Engineer: A lone tryptophan sits on a strand at this site, with arginines nearby and an alanine-rich helix alongside. The target is a putative pre-16S rRNA nuclease from an Acidobacteriota bacterium, possibly just one domain of it: MSAGEGREAPGRTLAVDWGRRRIGLAVSDELGLTVRGLPTVEHIHREADLAAIEDVARRLEARRLLVGRPVHLDGRAGASSREAARFGKALAKRCGLELILWDERLTSVEAGERLREARPGTRVEKPAVDRMAAQILLEDYLRAQDAACDASS

The starting design is an 81-residue minibinder with two helices: MSERERLEARLEEAEEAYKRVKRFLKHLREEIKEVEKEAKNGDEIAKEDLEILKMQLKKHEKFKKNLKKAIKRLKKKLKEQ

Predicted structure:
């Protein structure tokens, strides 16, 4: 196919919804079109958390890391934003991957709502919320990425 | 879905993303100013944070620029409908 070439496939993005107790994960396909949630990581200590997520990134051959940073409704950095950013930098350095920080305004609330709608009458568990929040974070990023692409198609 | 409806949906998405990135950049710049003061006072953790924030500023400024270009093109296409 000789048309080739303007664009490489973007590769998988691994989304990390960092929290002090649990870390939510989601991953895109290689084309950036679909998203799936991954098992959450329960916090043990920094090195264990980093190693576990590095292993996931390697097995999935992720090409970049998207790390959520908590923000207030007005967009200002939330209480844990610098801690999440430092975790993301450490993870990106271990993996040799690009780091993108992304605001995760209200994603936990949206995640709970989506889970209740999908499974009415079922108690919503925190690992499922964290997983869904990571999915929402990644979906939001991918939608913005797609919107930013030239509308040449 | 009609071509016009498709373009309108894409424009709405791009404008929403643009507003969010613009707000993110505004607050990022404010945060950088605060962290710069801490770093000048010798806080080594703040120096690391500043490097992260400045890298993210550059990335999101480019992202904002691309969104603005996309919005401009979508509006032009809609006028041609």
């Amino acid at each position: 196919m000789s048309a080739g070439e303007g664009r490489e496939a973007p590769g998988r993005t691994l989304a990390v919804d960092w929290g002090r107790r649990r870390i939510g994960l989601a991953v895109s396909d290689e084309l950036g079109l679909t998203v799936r949630g991954l098992p959450t990581v329960e916090h043990i200590h920094r090195e264990a958390d980093l190693a576990a997520i590095e292993d996931v990134a390697r097995r999935l051959e992720a090409r970049r890391l998207l790390v959520g940073r908590p923000v207030h409704l007005d967009g200002r950095a939330g209480a844990s934003s610098r801690e999440a950013a430092r975790f993301g930098k450490a993870l990106a350095k271990r993996c040799g991957l690009e780091l993108i920080l992304w605001d995760e305004r209200l994603t936990s609330v949206e995640a709970g709502e989506r889970l209740r709608e999908a499974r009415p009458g079922t108690r919503v568990e925190k690992p499922a919320v964290d997983r869904m929040a990571a999915q929402i974070l990644l979906e939001d990023y991918l939608r913005a990425q797609d919107a930013a692409c030239d509308a040449s198609s | 879905m009609s071509e016009r409806e498709r373009l309108e949906a894409r424009l709405e998405e791009a404008e929403e993303a643009y507003k969010r990135v613009k707000r993110f950049l505004k607050h990022l710049r404010e945060e950088i100013k605060e962290v710069e003061k801490e770093a000048k006072n010798g806080d080594e953790i703040a120096k690391e944070d500043l490097e992260i924030l400045k890298m993210q500023l550059k990335k999101h400024e480019k992202f904002k620029k691309n969104l603005k270009k996309a919005i401009k093109r979508l509006k032009k296409k809609l006028k041609e409908q």

Analyst: All the structures and binding outcomes here are computed, and none is measured.

Engineer: F24, on the binder's first helix, packs against the target's R69 and D103. Is F24M predicted to be a stronger binder, a weaker one, or no change?

Analyst: Stronger, so it becomes the best design so far. M24 keeps the target's D103 and trades R69 for the tryptophan, W102. A flexible side chain probably fits against this strand more easily than a rigid ring.

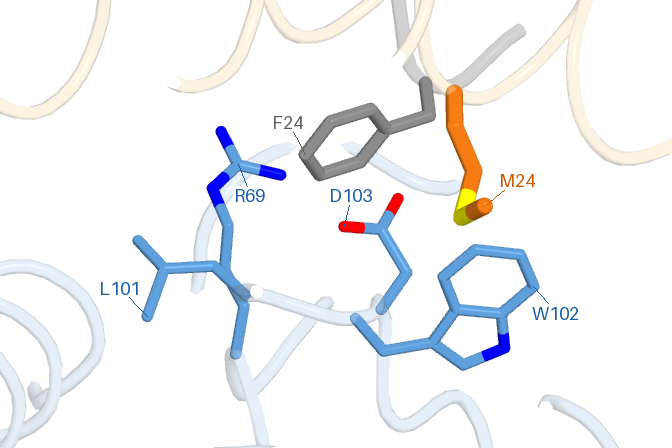
F24M near the target's R69, W102 and D103, with the old side chain gray, the new one orange and target residues blue. Dashes in these pictures mark polar contacts in a single prediction; the text follows the consensus of the predictions, so the two can differ.

Engineer: On the second helix, I52 rests on the target's A85, R86 and K89, and A70 on its D150 and A151. Would I regret ordering I52L with A70L?

Analyst: Probably, since predicted binding gets much worse. L52 loses the target's R86, while L70 adds its A147. Leucine may crowd position 70, but this mutant cannot separate the two substitutions.

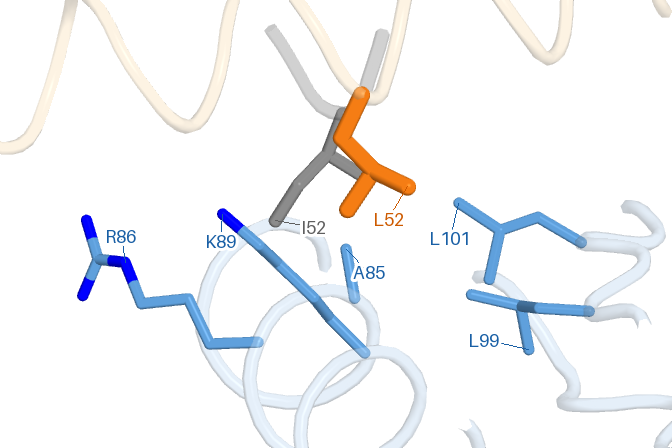
I52L beside the target's A85, R86 and K89.

Engineer: The binder's E30 grazes the target's R76, and D49 forms salt bridges with its R82 and R86. Do E30N and D49W together weaken the interaction?

Analyst: Yes, the predicted interaction is far weaker. N30 makes no lasting contact, and W49 lies against the target's R82 with both bridges gone. I suspect that loss matters most, though two acids disappear at once.

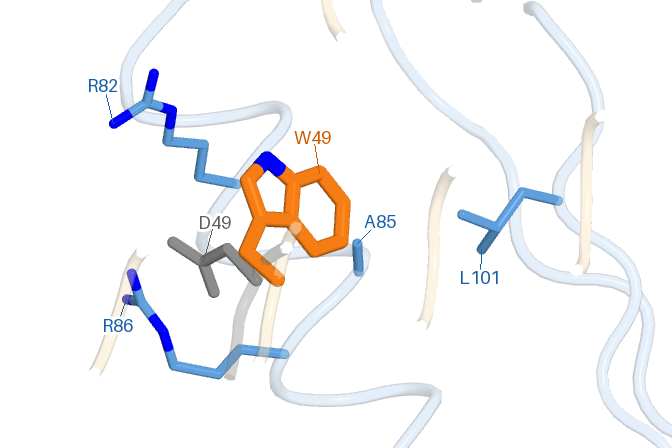
D49W beside the target's R82, A85 and R86.

Engineer: The binder's Q56 hydrogen-bonds to the backbone of the target's L99 and L101 and packs on I100 and L101. How does Q56N compare with the best design so far?

Analyst: It matches closely in predicted affinity and is not kept. The shorter N56 only packs on the target's L101. The binder's H60 loses its bond to that strand, but K59 gains one to the L99 backbone, which may partly compensate.

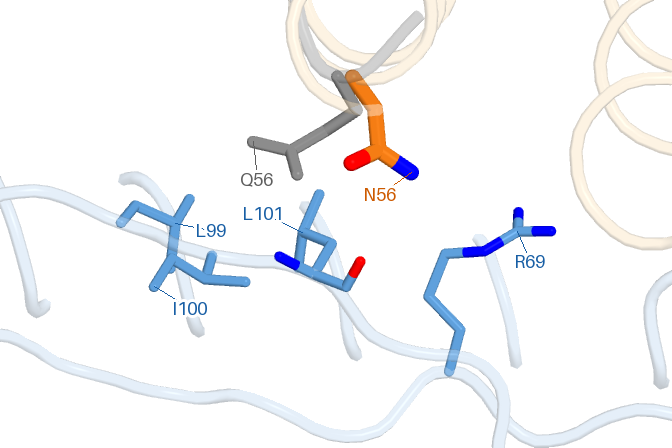
Q56N beside the target's L99, I100 and L101.

Engineer: E31, on the first helix, pairs with the target's R69 and touches its A77. Does E31R strengthen binding?

Analyst: No, predicted binding gets far weaker. The mutant has no reliable pose, so I cannot describe new contacts. A positive charge facing the target's R69 would likely turn attraction into repulsion.

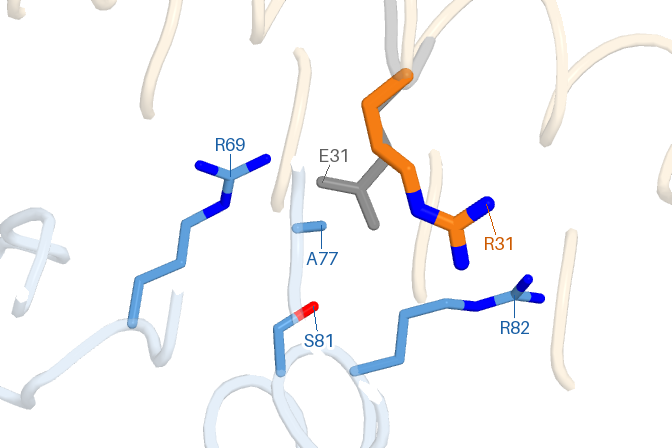
E31R laid onto the earlier design's pose, near the target's R69, A77 and S81.

Engineer: The binder's D49 bridges the target's R82 and R86, and A70 sits against its D150 and A151. Where does D49N with A70R fall: stronger, weaker or unchanged?

Analyst: Much weaker in the prediction, and the binder's placement is uncertain. Asparagine keeps aspartate's shape without its charge, while arginine adds considerable bulk at 70. Either could be responsible.

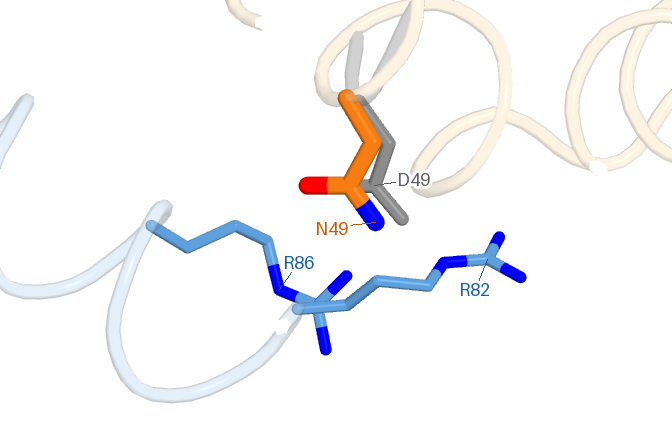
D49N laid onto the earlier design's pose, near the target's R82 and R86.

Engineer: The binder's R23 lies close to a like charge, the target's R105. Is R23Q an order I'd regret?

Analyst: Not really, as predicted binding is unchanged, and it isn't carried forward. Q23 has no stable contact with the target. Any repulsion was probably mild, perhaps screened by water.

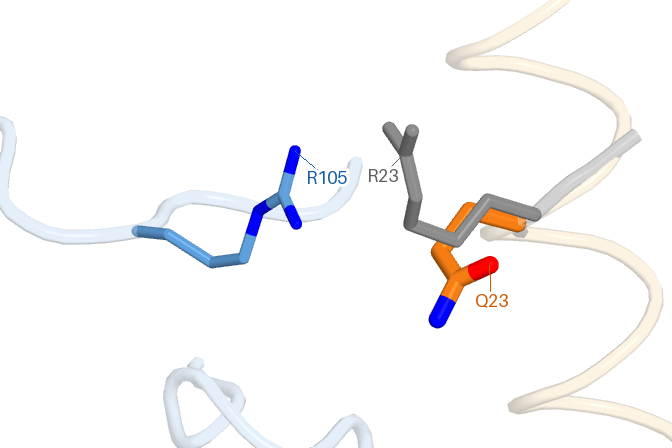
R23Q near the target's R105.

Engineer: Back to the binder's Q56, bonded to the backbone of the target's L99 and L101. Does Q56I weaken the interaction?

Analyst: Yes, the model has it weakening greatly. I56 packs only on the target's L101, and the binder's H60 and K59 shift their bonds just as with asparagine. The binder's F63 also loses the target's Y141, but the contacts hardly explain the gap. Perhaps this strand edge tolerates a polar amide better than a branched hydrocarbon.

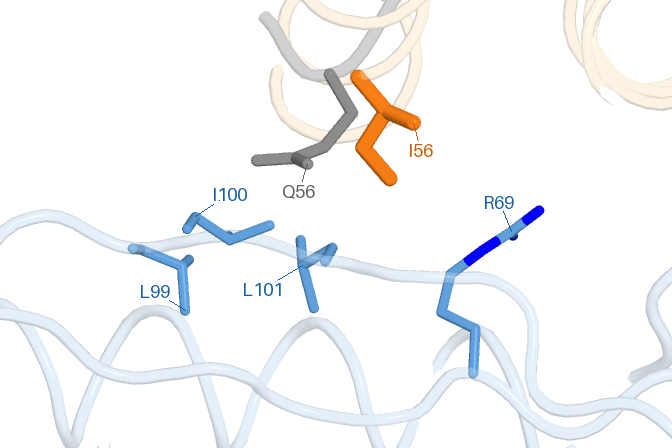
Q56I beside the target's L99, I100 and L101.

Engineer: And how does E31Y compare, replacing the binder acid that meets the target's R69 and A77?

Analyst: It falls far short of the best design so far in predicted affinity, with no dependable pose. Tyrosine is neutral, so repulsion cannot account for both substitutions here. Losing the salt bridge could, possibly along with the added bulk.

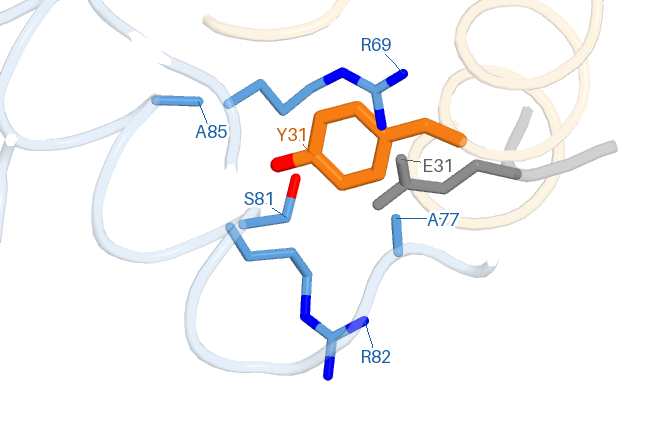
E31Y near the target's R69, A77 and S81.

Engineer: The binder's R20 pairs with the target's D140 and lies near its R105, while I52 covers its A85, R86 and K89. Does R20G with I52T strengthen binding?

Analyst: No, predicted binding stays about the same, so neither is adopted. G20 loses contact, and T52 only brushes the target's K89, L99 and L101. New packing, from the binder's E13 onto the target's R143 and from V35 onto R82, may offset that. Neither original side chain looks essential, although opposing effects could be cancelling.

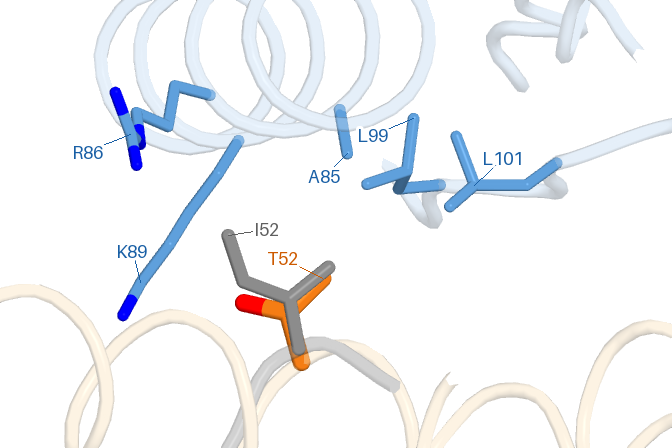
I52T near the target's K89, L99 and L101.

Engineer: Now D49Q alone, at the binder acid bridging the target's R82 and R86. Stronger, weaker or no change?

Analyst: A weaker binder, by prediction. Q49 still packs on the target's R82 but forms neither bridge, and the binder's I45 and I52 both lose the target's R86. With position 49 isolated, the likely reading is that its negative charge holds this arginine pair against the binder.

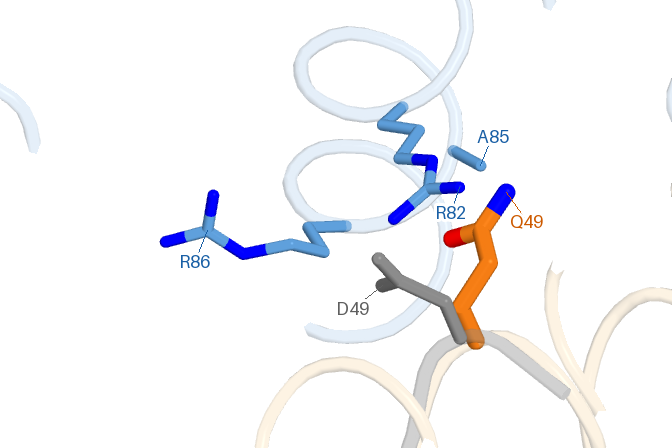
D49Q beside the target's R82, A85 and R86.

Engineer: The binder's M24 packs on the target's W102 and D103, and N66 skims its A148 and A151. Would I regret M24A with N66M?

Analyst: Probably, because computed binding gets worse. A24 scarcely reaches the target's D103 and loses W102, while M66 settles on A148. A gap beside the tryptophan is a plausible cause, though neither substitution appears alone.

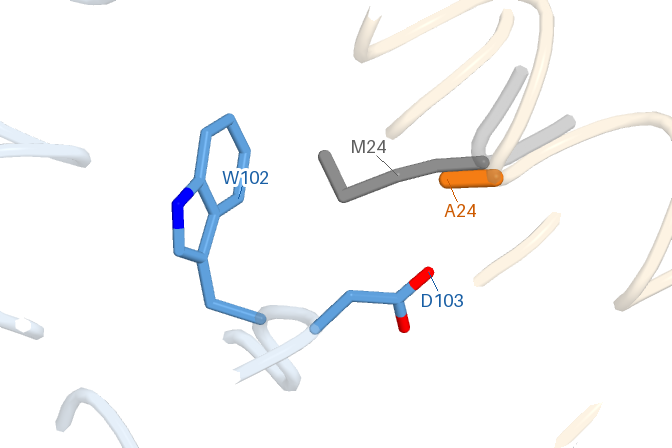
M24A beside the target's W102 and D103.

Engineer: The binder's E31 has its salt bridge to the target's R69, and A70 its packing on D150 and A151. Does E31Q with A70S weaken the interaction?

Analyst: Yes, sharply, according to the model. Neither new residue holds a contact with the target. Glutamine is about glutamate's size, so this fits a need for charge at 31, but the serine may share the blame.

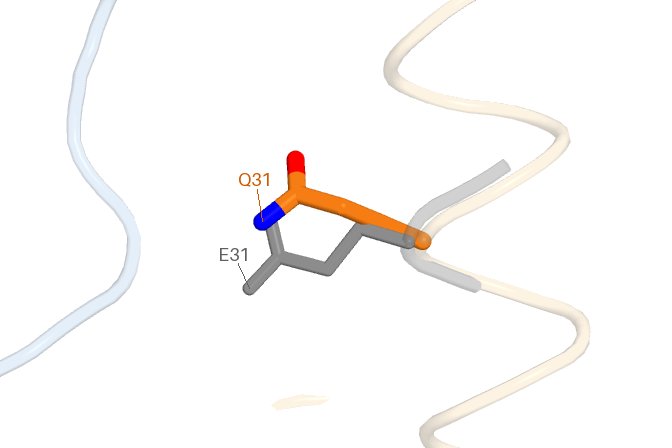
E31Q with the old binder laid onto the new pose, where no target residue is close enough to be drawn.

Engineer: The binder's H27 bonds to the backbone of the target's D74 and G75 and packs on G75 and R76. Its R73 lies against the target's D150, A151 and S153. How does H27N with R73N compare?

Analyst: It outperforms the reference in predicted affinity and becomes the best design so far, with F24M retained. N27 stays on the target's G75 and hydrogen-bonds to D103, while N73 bonds to the backbone of D150 and A151. The binder's R10 also gains a bond to the target's D146 backbone. Short amides may suit these close polar partners, but neither substitution can claim the gain alone.

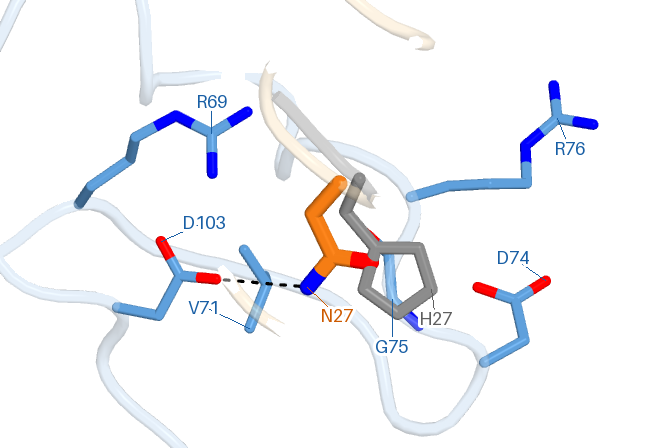
H27N near the target's D74, G75, R76 and D103.

Engineer: In that design, the binder's R20 bridges the target's D140, bonds to its D103 backbone and sits near its R105. Does R20K strengthen binding?

Analyst: No, the prediction is about the same, and arginine stays. K20 keeps the bridge to the target's D140, drops the backbone bond and packs on W102. Since the mutant with glycine here also held level, the position seems permissive.

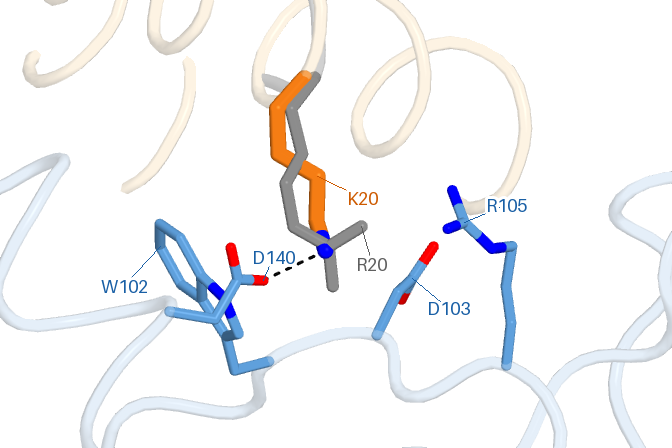
R20K among the target's W102, D103, R105 and D140.

Engineer: The binder's E51 forms a salt bridge with the target's K89. Is E51D stronger, weaker or no change?

Analyst: No change is predicted, so it is left out. The shorter D51 makes no consistent contact. That bridge probably adds little, as is common for ion pairs exposed to water.

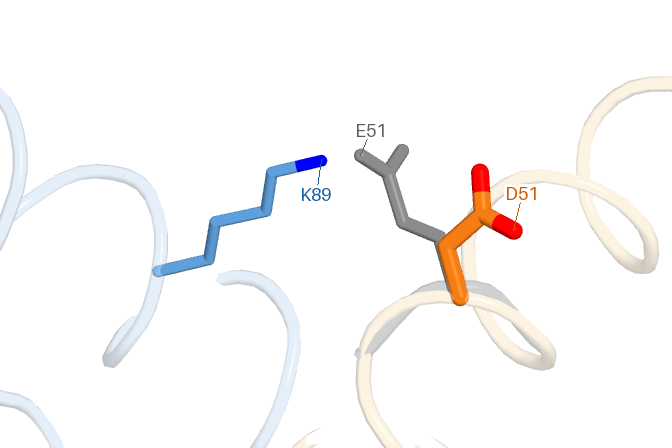
E51D near the target's K89.

Engineer: The binder's A70 now nestles against the target's A148, D150 and A151. Would I regret ordering A70E?

Analyst: Probably, as binding is predicted to get much worse. E70 makes only glancing contact with the target's A147, A148 and A151, and the binder's R10 loses its links to D146 and D150. A larger, acidic side chain likely fits poorly this close to the target's D150. Leucine, arginine and serine also appeared here in much weaker mutants, though always with a second substitution.

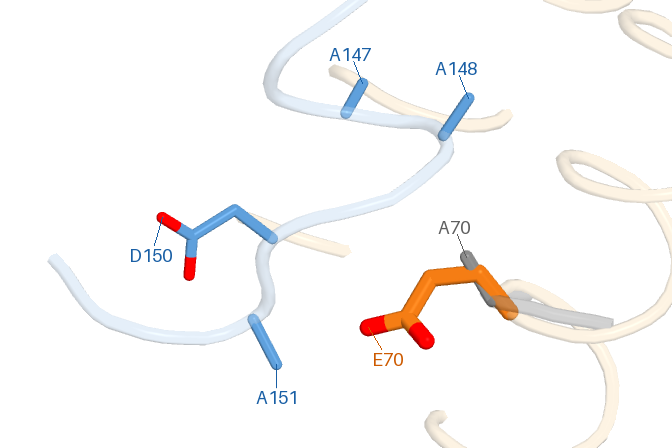
A70E beside the target's A147, A148, D150 and A151.

Engineer: Which design comes out best overall?

Analyst: The one carrying F24M, H27N and R73N. It is predicted to bind far better than the starting design, with a confidently modelled interface: MSERERLEARLEEAEEAYKRVKRMLKNLREEIKEVEKEAKNGDEIAKEDLEILKMQLKKHEKFKKNLKKAIKNLKKKLKEQ

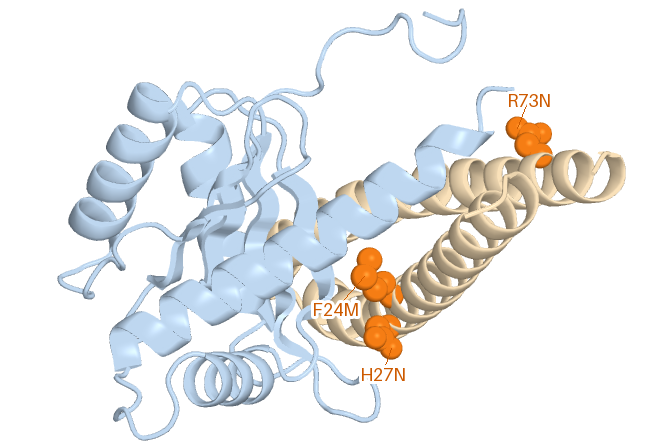
The whole final complex, with the target pale blue, the binder pale orange and the side chains that differ from the start as orange spheres.

Engineer: So what does this target want from a binder?

Analyst: The predictions favor acids at binder positions 31 and 49, facing the target's R69 and its R82 and R86 pair. They favor methionine at 24 against the target's W102, a polar amide at 56 along the strand edge, and alanine at 70 against the alanine-rich helix. Asparagines at 27 and 73 are favored as a pair. The binder's H60, F63 and L67 also pack on the target's W102 or that helix, but no mutant probes them.

Binder positions 20, 23 and 51 look tolerant, and 52 accepts threonine in one double mutant. On these predictions, avoid removing either key acid, putting isoleucine at 56, or adding bulk or charge at 70.